Minibinder mutations at the strand edge of TonB

A tyrosine on a short helix of the energy transducer TonB, from Pseudomonadota, lay beside the target's last strand, where the starting 90-residue minibinder gathered hydrophobic side chains around it. All structures and binding changes described here were computed, and none was measured.

Target sequence: MRWLRQPNGDDYVRFYPQRAMERDQEGSATVECIVDANGRLSCTIISEDPPGWGFGEATLRIARQFQVAPQTSDGRPTQGGRIRRTIRWQLQ

Starting binder: SETVQLSPGVIAVIRRPGEEEGEEEEESRGYLDAVEITVFISRKVAYPHLYPMLKPELFERLRRGEDEESEIANRLRRLAESIEKYLRSQ

Predicted starting complex, target first:
């Protein structure tokens, strides 16, 4: 995949759910996305674990920071393509 | 998998389905891209403002009953964990 934009470290820091950060709660979520005409992702939450800590919404916010190039590395168009993202949010 | 340091205190580990033996590539069927990103965030480096809250003035507020006990306990626990981790890494 060729990416015109990807989330940076600050995006993960600012989107970590605040209540989860304060309570050392870790979690994960999966979103499924469709690439639009501008290479941006239109996504829905497939799952989150644990529920109720905001990891699904956080993962949607991260997904909005991606922008896909108009063609794959082998020259196929990206518009209308499906993309899946699972984010595991861990604290150290 | 691929490990990338995104910024101080933030590391992403990017894993693609089928990378490990025994994993099927079926989950990549019909996707332009399907990855799992594990992001590790160092509380100490990424949220340095949280550590001053465990200074003597925070303990003074706790003694006076100015903060909710459960919030303070969680912050103290996190600080103790961070200190222990740092000391073991010396």
């Amino acid at each position: 995949m060729r990416w015109l934009r990807q989330p940076n470290g600050d995006d993960y820091v600012r989107f970590y759910p605040q209540r989860a950060m304060e309570r050392d709660q870790e979690g994960s979520a999966t979103v499924e996305c469709i690439v639009d005409a501008n290479g941006r992702l239109s996504c829905t939450i497939i799952s989150e674990d644990p529920p109720g800590w905001g990891f699904g919404e956080a993962t949607l916010r991260i997904a909005r920071q991606f922008q896909v190039a108009p063609q794959t590395s082998d020259g196929r168009p990206t518009q209308g393509g499906r993309i899946r993202r699972t984010i595991r949010w861990q604290l150290q | 998998s691929e490990t990338v340091q995104l910024s101080p205190g933030v590391i992403a580990v990017i894993r693609r389905p089928g990378e490990e033996e025994g994993e099927e590539e079926e989950e990549s069927r019909g996707y332009l891209d399907a990855v799992e990103i594990t992001v590790f965030i160092s509380r100490k480096v990424a949220y340095p403002h949280l550590y001053p809250m465990l200074k003597p003035e925070l303990f003074e507020r706790l003694r006076r009953g100015e903060d909710e006990e459960s919030e303070i306990a969680n912050r103290l626990r996190r600080l103790a964990e961070s200190i222990e981790k740092y000391l073991r890494s010396q």

Binder Leu6, Val39 and Ile41 surrounded that residue, TonB Tyr12. The binder's third strand and its flanking residues formed backbone hydrogen bonds along TonB Arg82 to Gln92, and its first helix met target Val13, Met21 and Asp24. Each design was built on the working design, the best so far, and replaced it only if predicted to bind better. All mutations were in the binder.

Design 1. Val35Ala, Phe40His, Pro48Ala and Ser82Lys together were predicted to bind better than the start. Lys82, on the second helix, gained a salt bridge to TonB Asp24. On the pairing strand, Ala35 and His40 kept their predecessors' contacts, while position 48 remained clear of the target. The new charge pair or the removal of a helical proline may have helped, but neither was isolated. All four mutations entered the working design.

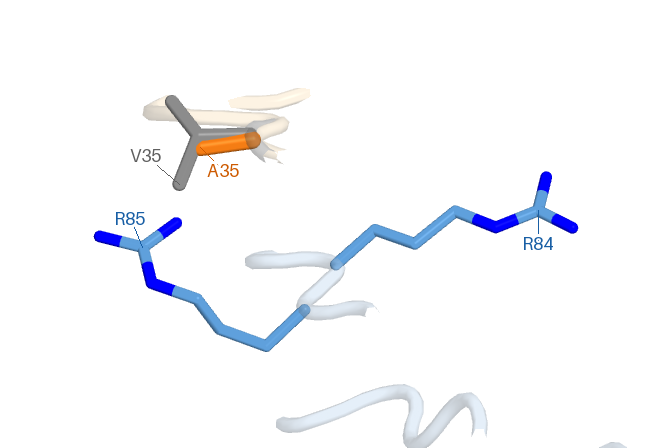
Val35Ala beside TonB Arg84 and Arg85, with the old side chain gray, the new one orange and target residues blue. Each close-up shows one of several predicted models, with close polar atoms joined by dashes; some don't hold up in repeat predictions, and the text doesn't count them.

Design 2. Leu32Phe, Glu36Lys, Val39Ile and Ala46Leu left predicted affinity about the same. Phe32, in the loop before the pairing strand, additionally reached TonB Thr72, and helical Leu46 extended from target Met21 to Val13 and Tyr16. Ile39 kept valine's contacts, but Lys36 lost touch with TonB Arg88, plausibly through repulsion.

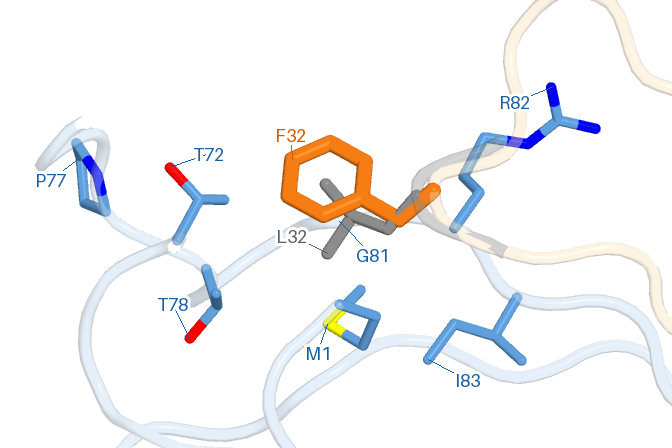
Leu32Phe among TonB Met1, Thr72, Thr78 and Gly81.

Design 3. Tyr31Glu, His40Arg, His49Tyr and Arg75Phe were predicted to be harmless. Loop residue 31 gave up hydrogen bonds to TonB Glu32 and Arg82 and now only grazed the latter. Binder Leu32 shifted onto target residues 82 to 84, perhaps compensating. Arg40 hydrogen-bonded to TonB Gln90, Tyr49 lost target Met21, and Phe75 made no lasting contact.

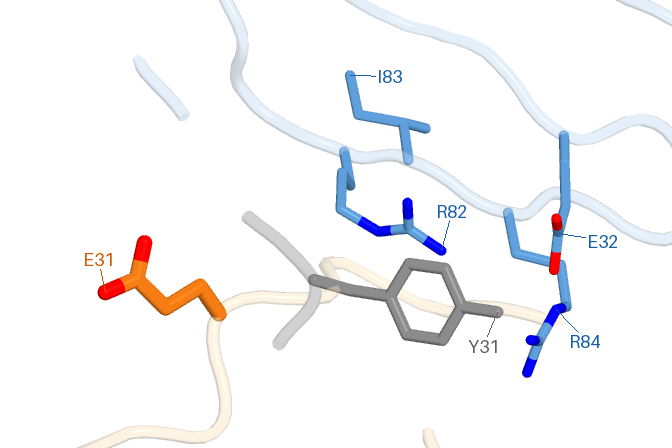
Tyr31Glu near TonB Glu32, Arg82, Ile83 and Arg84.

Design 4. With Glu36Ala and Arg75Tyr, predicted binding held level. Ala36 lost TonB Arg88 and only brushed Thr86. On the second helix, Tyr75 rested against target Glu22 and Arg23, removing a close approach of two positive charges without evident benefit.

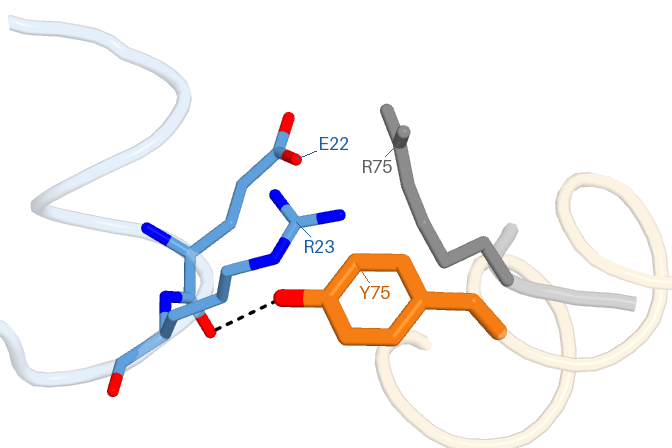
Arg75Tyr beside TonB Glu22 and Arg23.

Design 5. Leu32Arg, Arg43Gln, Leu50Lys and Arg75Ala were predicted neither to stabilize nor to destabilize the complex. Arg32 came near the like charge of TonB Arg76, while Ala75 stood clear of target Arg23. Gln43 traded a salt bridge with TonB Asp24 for a hydrogen bond, and Lys50 bonded to the target backbone at Arg14 and Tyr16. Gains and losses may have cancelled.

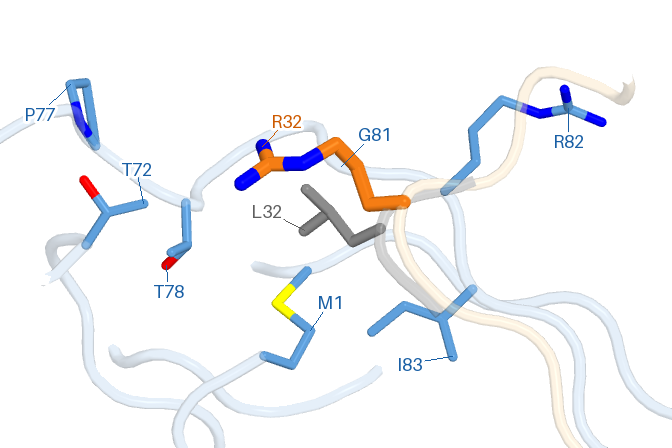
Leu32Arg near TonB Met1, Thr78 and Gly81.

Design 6. Glu36Trp and Leu79Arg made no clear difference to predicted affinity. Despite its size, Trp36 touched only TonB Thr86, losing Arg88. Arg79, on the second helix, lay against target Glu22 as leucine had, without forming a salt bridge.

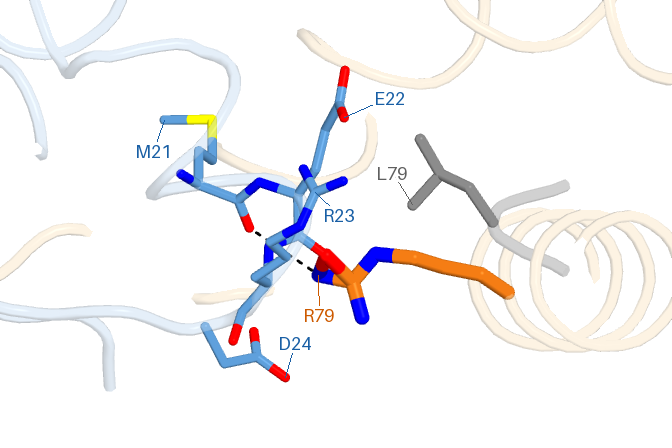
Leu79Arg beside TonB Met21, Glu22, Arg23 and Asp24.

Design 7. Val39Ile with Arg75Phe was predicted to bind about as well as the working design. Ile39 preserved the contact with TonB Tyr12 and the backbone bonds to Arg88 and Gln90, consistent with either branched side chain suiting this strand position. Phe75 leaned on target Glu22 and removed the positive charge near Arg23.

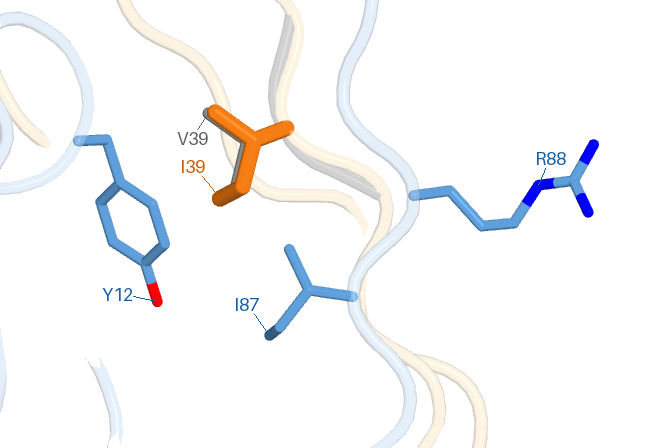
Val39Ile beside TonB Tyr12, Ile87 and Arg88.

Design 8. Thr38Ile, Val39Ile, Met53Val and Leu79Gln were neutral in the prediction. Along the strand, Ile38 added TonB Gln90 to its Arg88 contact, and Ile39 again behaved like valine. On the helices, the shorter Val53 nearly lost target Gln18, while Gln79 hydrogen-bonded to the backbone of target Glu22.

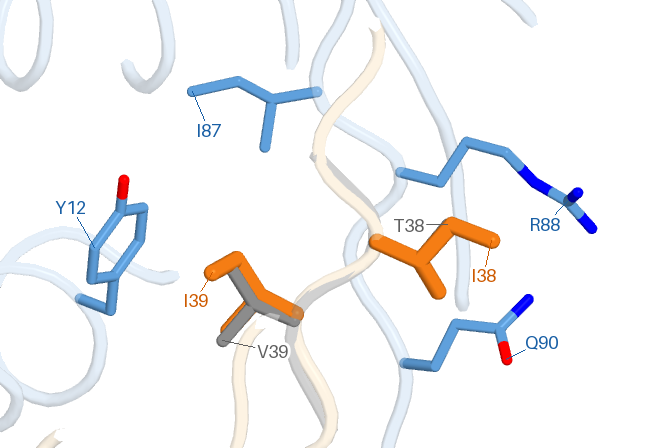
Thr38Ile and Val39Ile near TonB Tyr12, Ile87, Arg88 and Gln90.

Design 9. His40Phe and Asn74Thr left predicted binding essentially unchanged. The restored phenylalanine lay against TonB Gln90 and Gln92 just as histidine had, and position 74 stayed off the target. This suggested that histidine alone had not driven the gain in design 1.

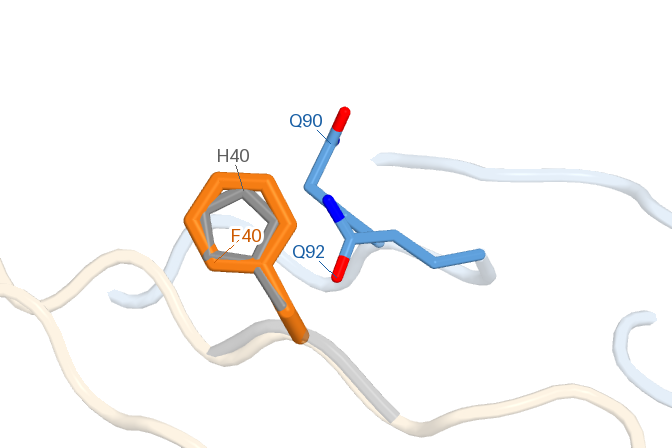
His40Phe beside TonB Gln90 and Gln92.

Design 10. Leu79Phe and Lys82Arg were predicted to be harmless. Phe79 lost leucine's contact with TonB Glu22. Binder Arg82 retained the salt bridge to target Asp24, touched Arg23 and bonded to the Glu22 backbone, as suited a side chain with more hydrogen-bond donors, but the pair brought no net gain.

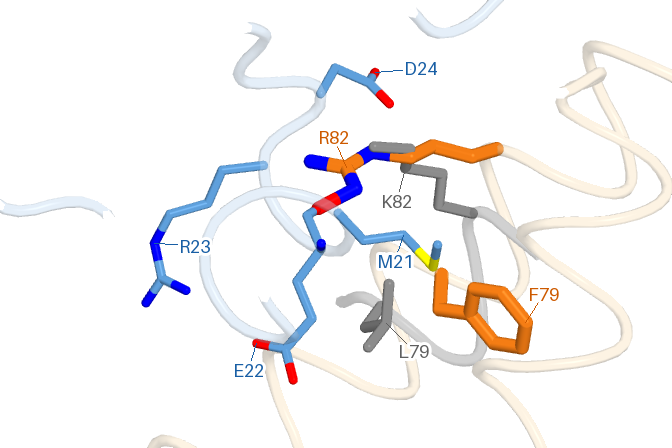
Leu79Phe and Lys82Arg near TonB Met21, Glu22, Arg23 and Asp24.

Design 11. For His40Thr with Arg43His, predicted affinity was neither higher nor lower. Thr40 added a hydrogen bond to TonB Gln90. His43, at the start of the first helix, kept its backbone bond to target Gln92 and replaced the Asp24 salt bridge with a hydrogen bond. As with glutamine earlier, a polar partner appeared sufficient there.

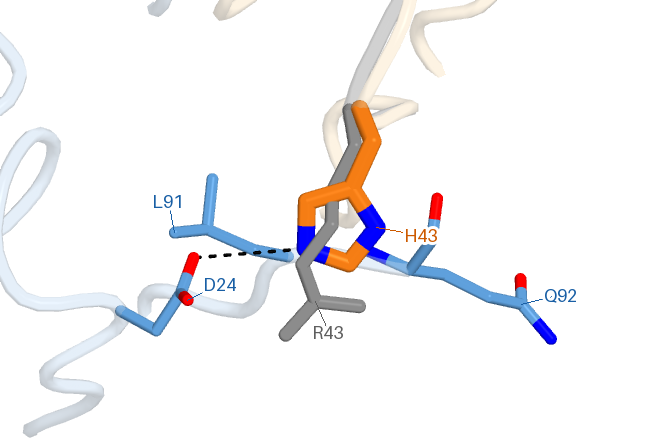
Arg43His beside TonB Asp24, Leu91 and Gln92.

Design 12. Leu32Ala and Met53Phe did not appreciably alter predicted binding. Ala32 gave up TonB Met1, Thr78 and Gly81 but kept its backbone bond to Arg82, and Phe53 lost target Gln18. Neither original side chain therefore seemed essential.

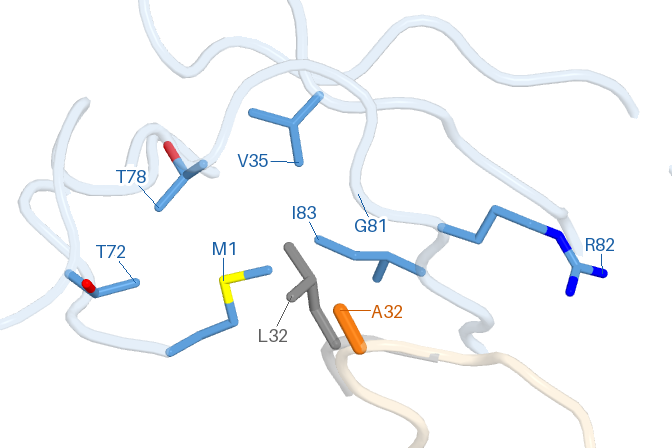
Leu32Ala near TonB Met1, Thr78, Gly81 and Arg82.

Design 13. Glu36Met, Val45Met, Arg75Ser and Lys82Arg gave a complex predicted to be about equally stable. Met36 kept TonB Thr86 but lost Arg88, Met45 only skimmed target Val13, and Ser75 had no lasting partner. This time binder Arg82 bonded to the TonB Glu22 backbone without bridging to Asp24.

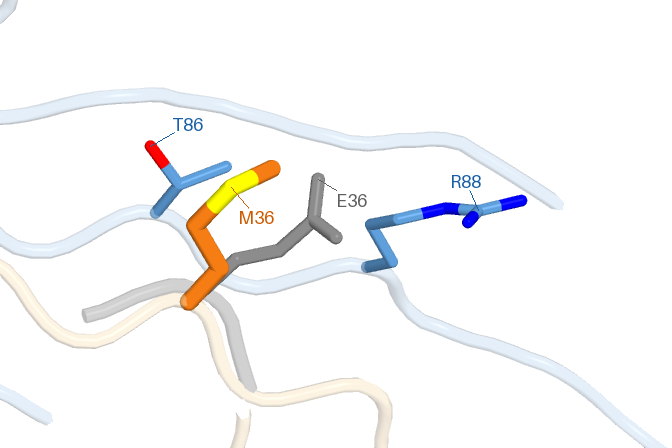
Glu36Met beside TonB Thr86 and Arg88.

Design 14. Asp33Phe and Ile37Glu were predicted to be harmless overall. Phe33 lost the salt bridge to TonB Arg85 but added contacts with Trp3 and Ile83. Further along the strand, Glu37 took over that bridge and hydrogen-bonded to target Tyr12. Both kept their backbone bonds, and moving the acid may have been an even trade.

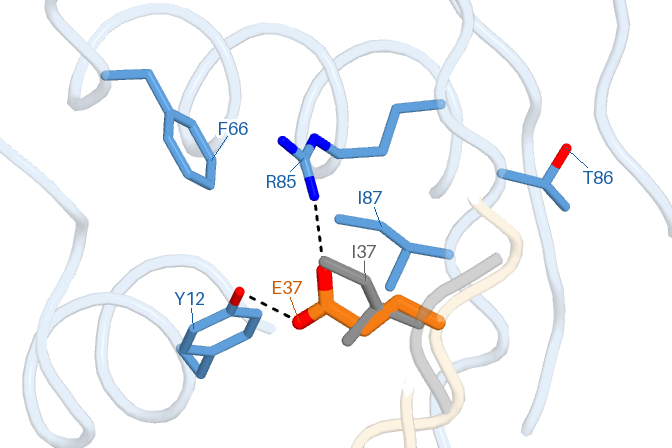
Ile37Glu among TonB Tyr12, Phe66, Arg85 and Ile87.

Design 15. Arg75Gln and Lys82Ile left predicted affinity where it was. Neither new side chain held on to the target, so the repulsion near TonB Arg23 and the salt bridge to Asp24 both disappeared. Either these effects offset each other or the bridge gained in design 1 mattered little.

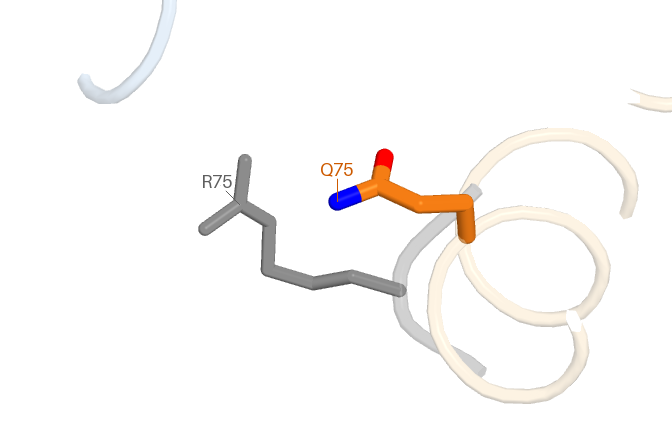
Arg75Gln, with the old binder laid onto the new pose and no target residue close enough to draw.

Design 16. Ala34Tyr and Ala46Lys were predicted to bind no better and no worse. Tyr34 firmed up a glancing contact with TonB Arg84. Lys46 reached target Leu91 and formed a salt bridge to Asp24, but binder Arg43 lost its own bridge and its backbone bond to TonB Gln92. The two basic residues may have competed for the same acid.

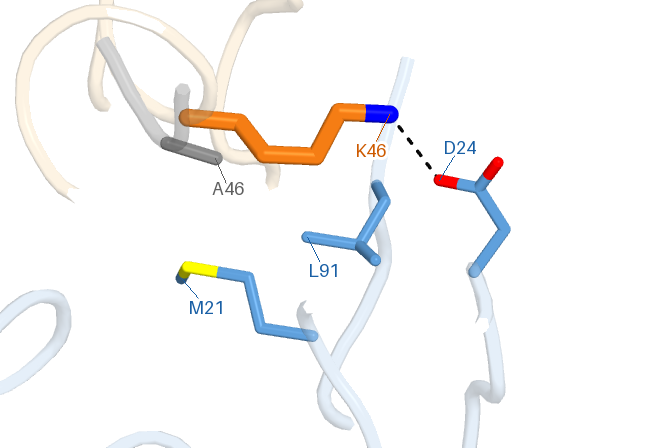
Ala46Lys near TonB Met21, Asp24 and Leu91.

Design 17. Lys44Ala and Pro52Glu were predicted to stabilize the complex. Both lay in the first helix, and neither touched the target steadily before or after, so contacts did not explain the result. Replacing proline may have steadied the helix, or added negative charge may have suited the arginine-rich target. Both mutations joined the working design.

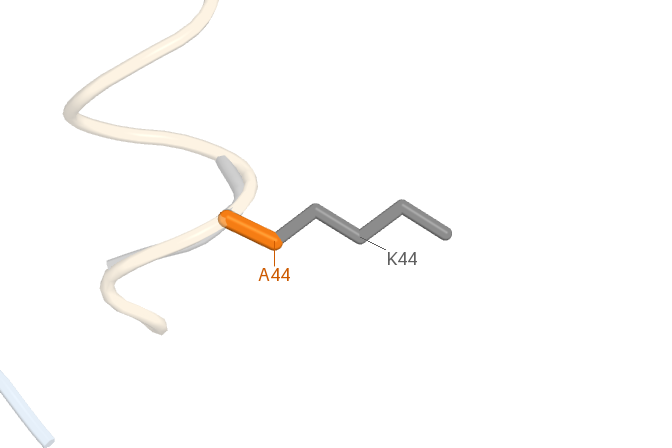
Lys44Ala, with no target residue close enough to draw.

Design 18. Arg29Glu and Glu36Ser matched the new working design in predicted affinity. Loop position 29 stayed off the target, and Ser36 kept TonB Thr86 while losing Arg88. Making the binder more negative was thus not predicted to be helpful in itself.

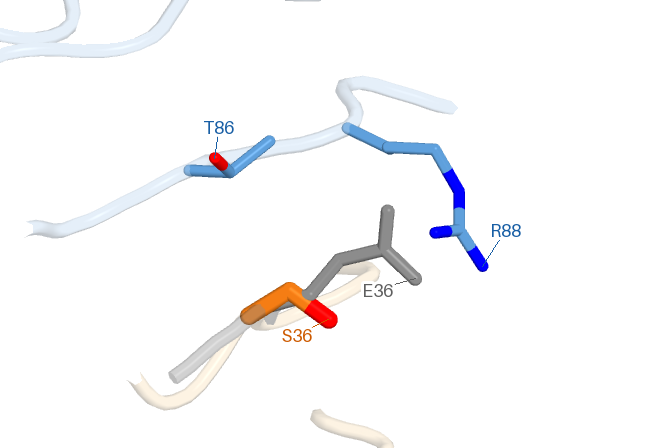
Glu36Ser beside TonB Thr86 and Arg88.

Design 19. Leu6Ile, Glu36Gln, Ile37Glu and Met53Glu produced no clear predicted change. Glu37 again bonded to TonB Tyr12 and Arg85, and Glu53 hydrogen-bonded to Gln18. Against these additions, Ile6 on the first strand lost target Gly9, and Gln36 lost Arg88 while scarcely reaching Thr86.

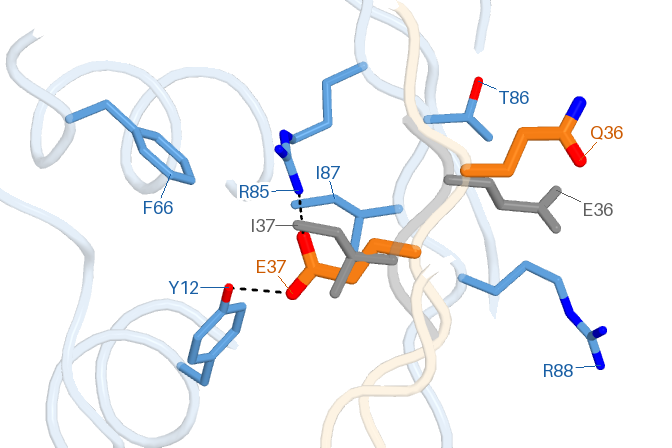
Ile37Glu and Glu36Gln near TonB Tyr12, Arg85, Thr86 and Arg88.

Design 17 was the best overall, with a confidently modelled interface and higher predicted affinity than the start. It carried Val35Ala, Phe40His, Lys44Ala, Pro48Ala, Pro52Glu and Ser82Lys.

Final binder: SETVQLSPGVIAVIRRPGEEEGEEEEESRGYLDAAEITVHISRAVAYAHLYEMLKPELFERLRRGEDEESEIANRLRRLAEKIEKYLRSQ

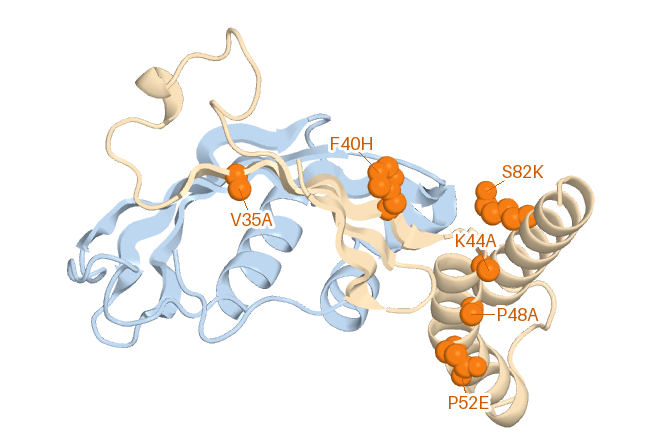
The whole final complex, with TonB pale blue, the binder pale orange and side chains that differ from the start as orange spheres.

The predictions favored a binder strand paired along TonB Arg82 to Gln92, with backbone bonds from binder positions 32, 33, 35, 37, 39, 41 and 43. The best model placed hydrophobic Leu6, Val39 and Ile41 around target Tyr12, and Val45, Ala46, His49 and Leu50 over target Val13 and Met21. An acid at binder position 33 or 37 complemented TonB Arg85, and a basic or hydrogen-bonding side chain at 43 suited TonB Asp24. Binder positions 32, 36, 40 and 75 accepted varied chemistry.

No design was predicted to be harmful, so the cautions were mild: extra bulk or added polar contacts generally brought no predicted gain, and crowding another lysine against TonB Asp24 coincided with lost bonds. Both predicted improvements removed a proline from the binder's first helix. Although those mutations were never isolated, the predictions favored keeping that helix free of the two prolines while preserving the strand pairing.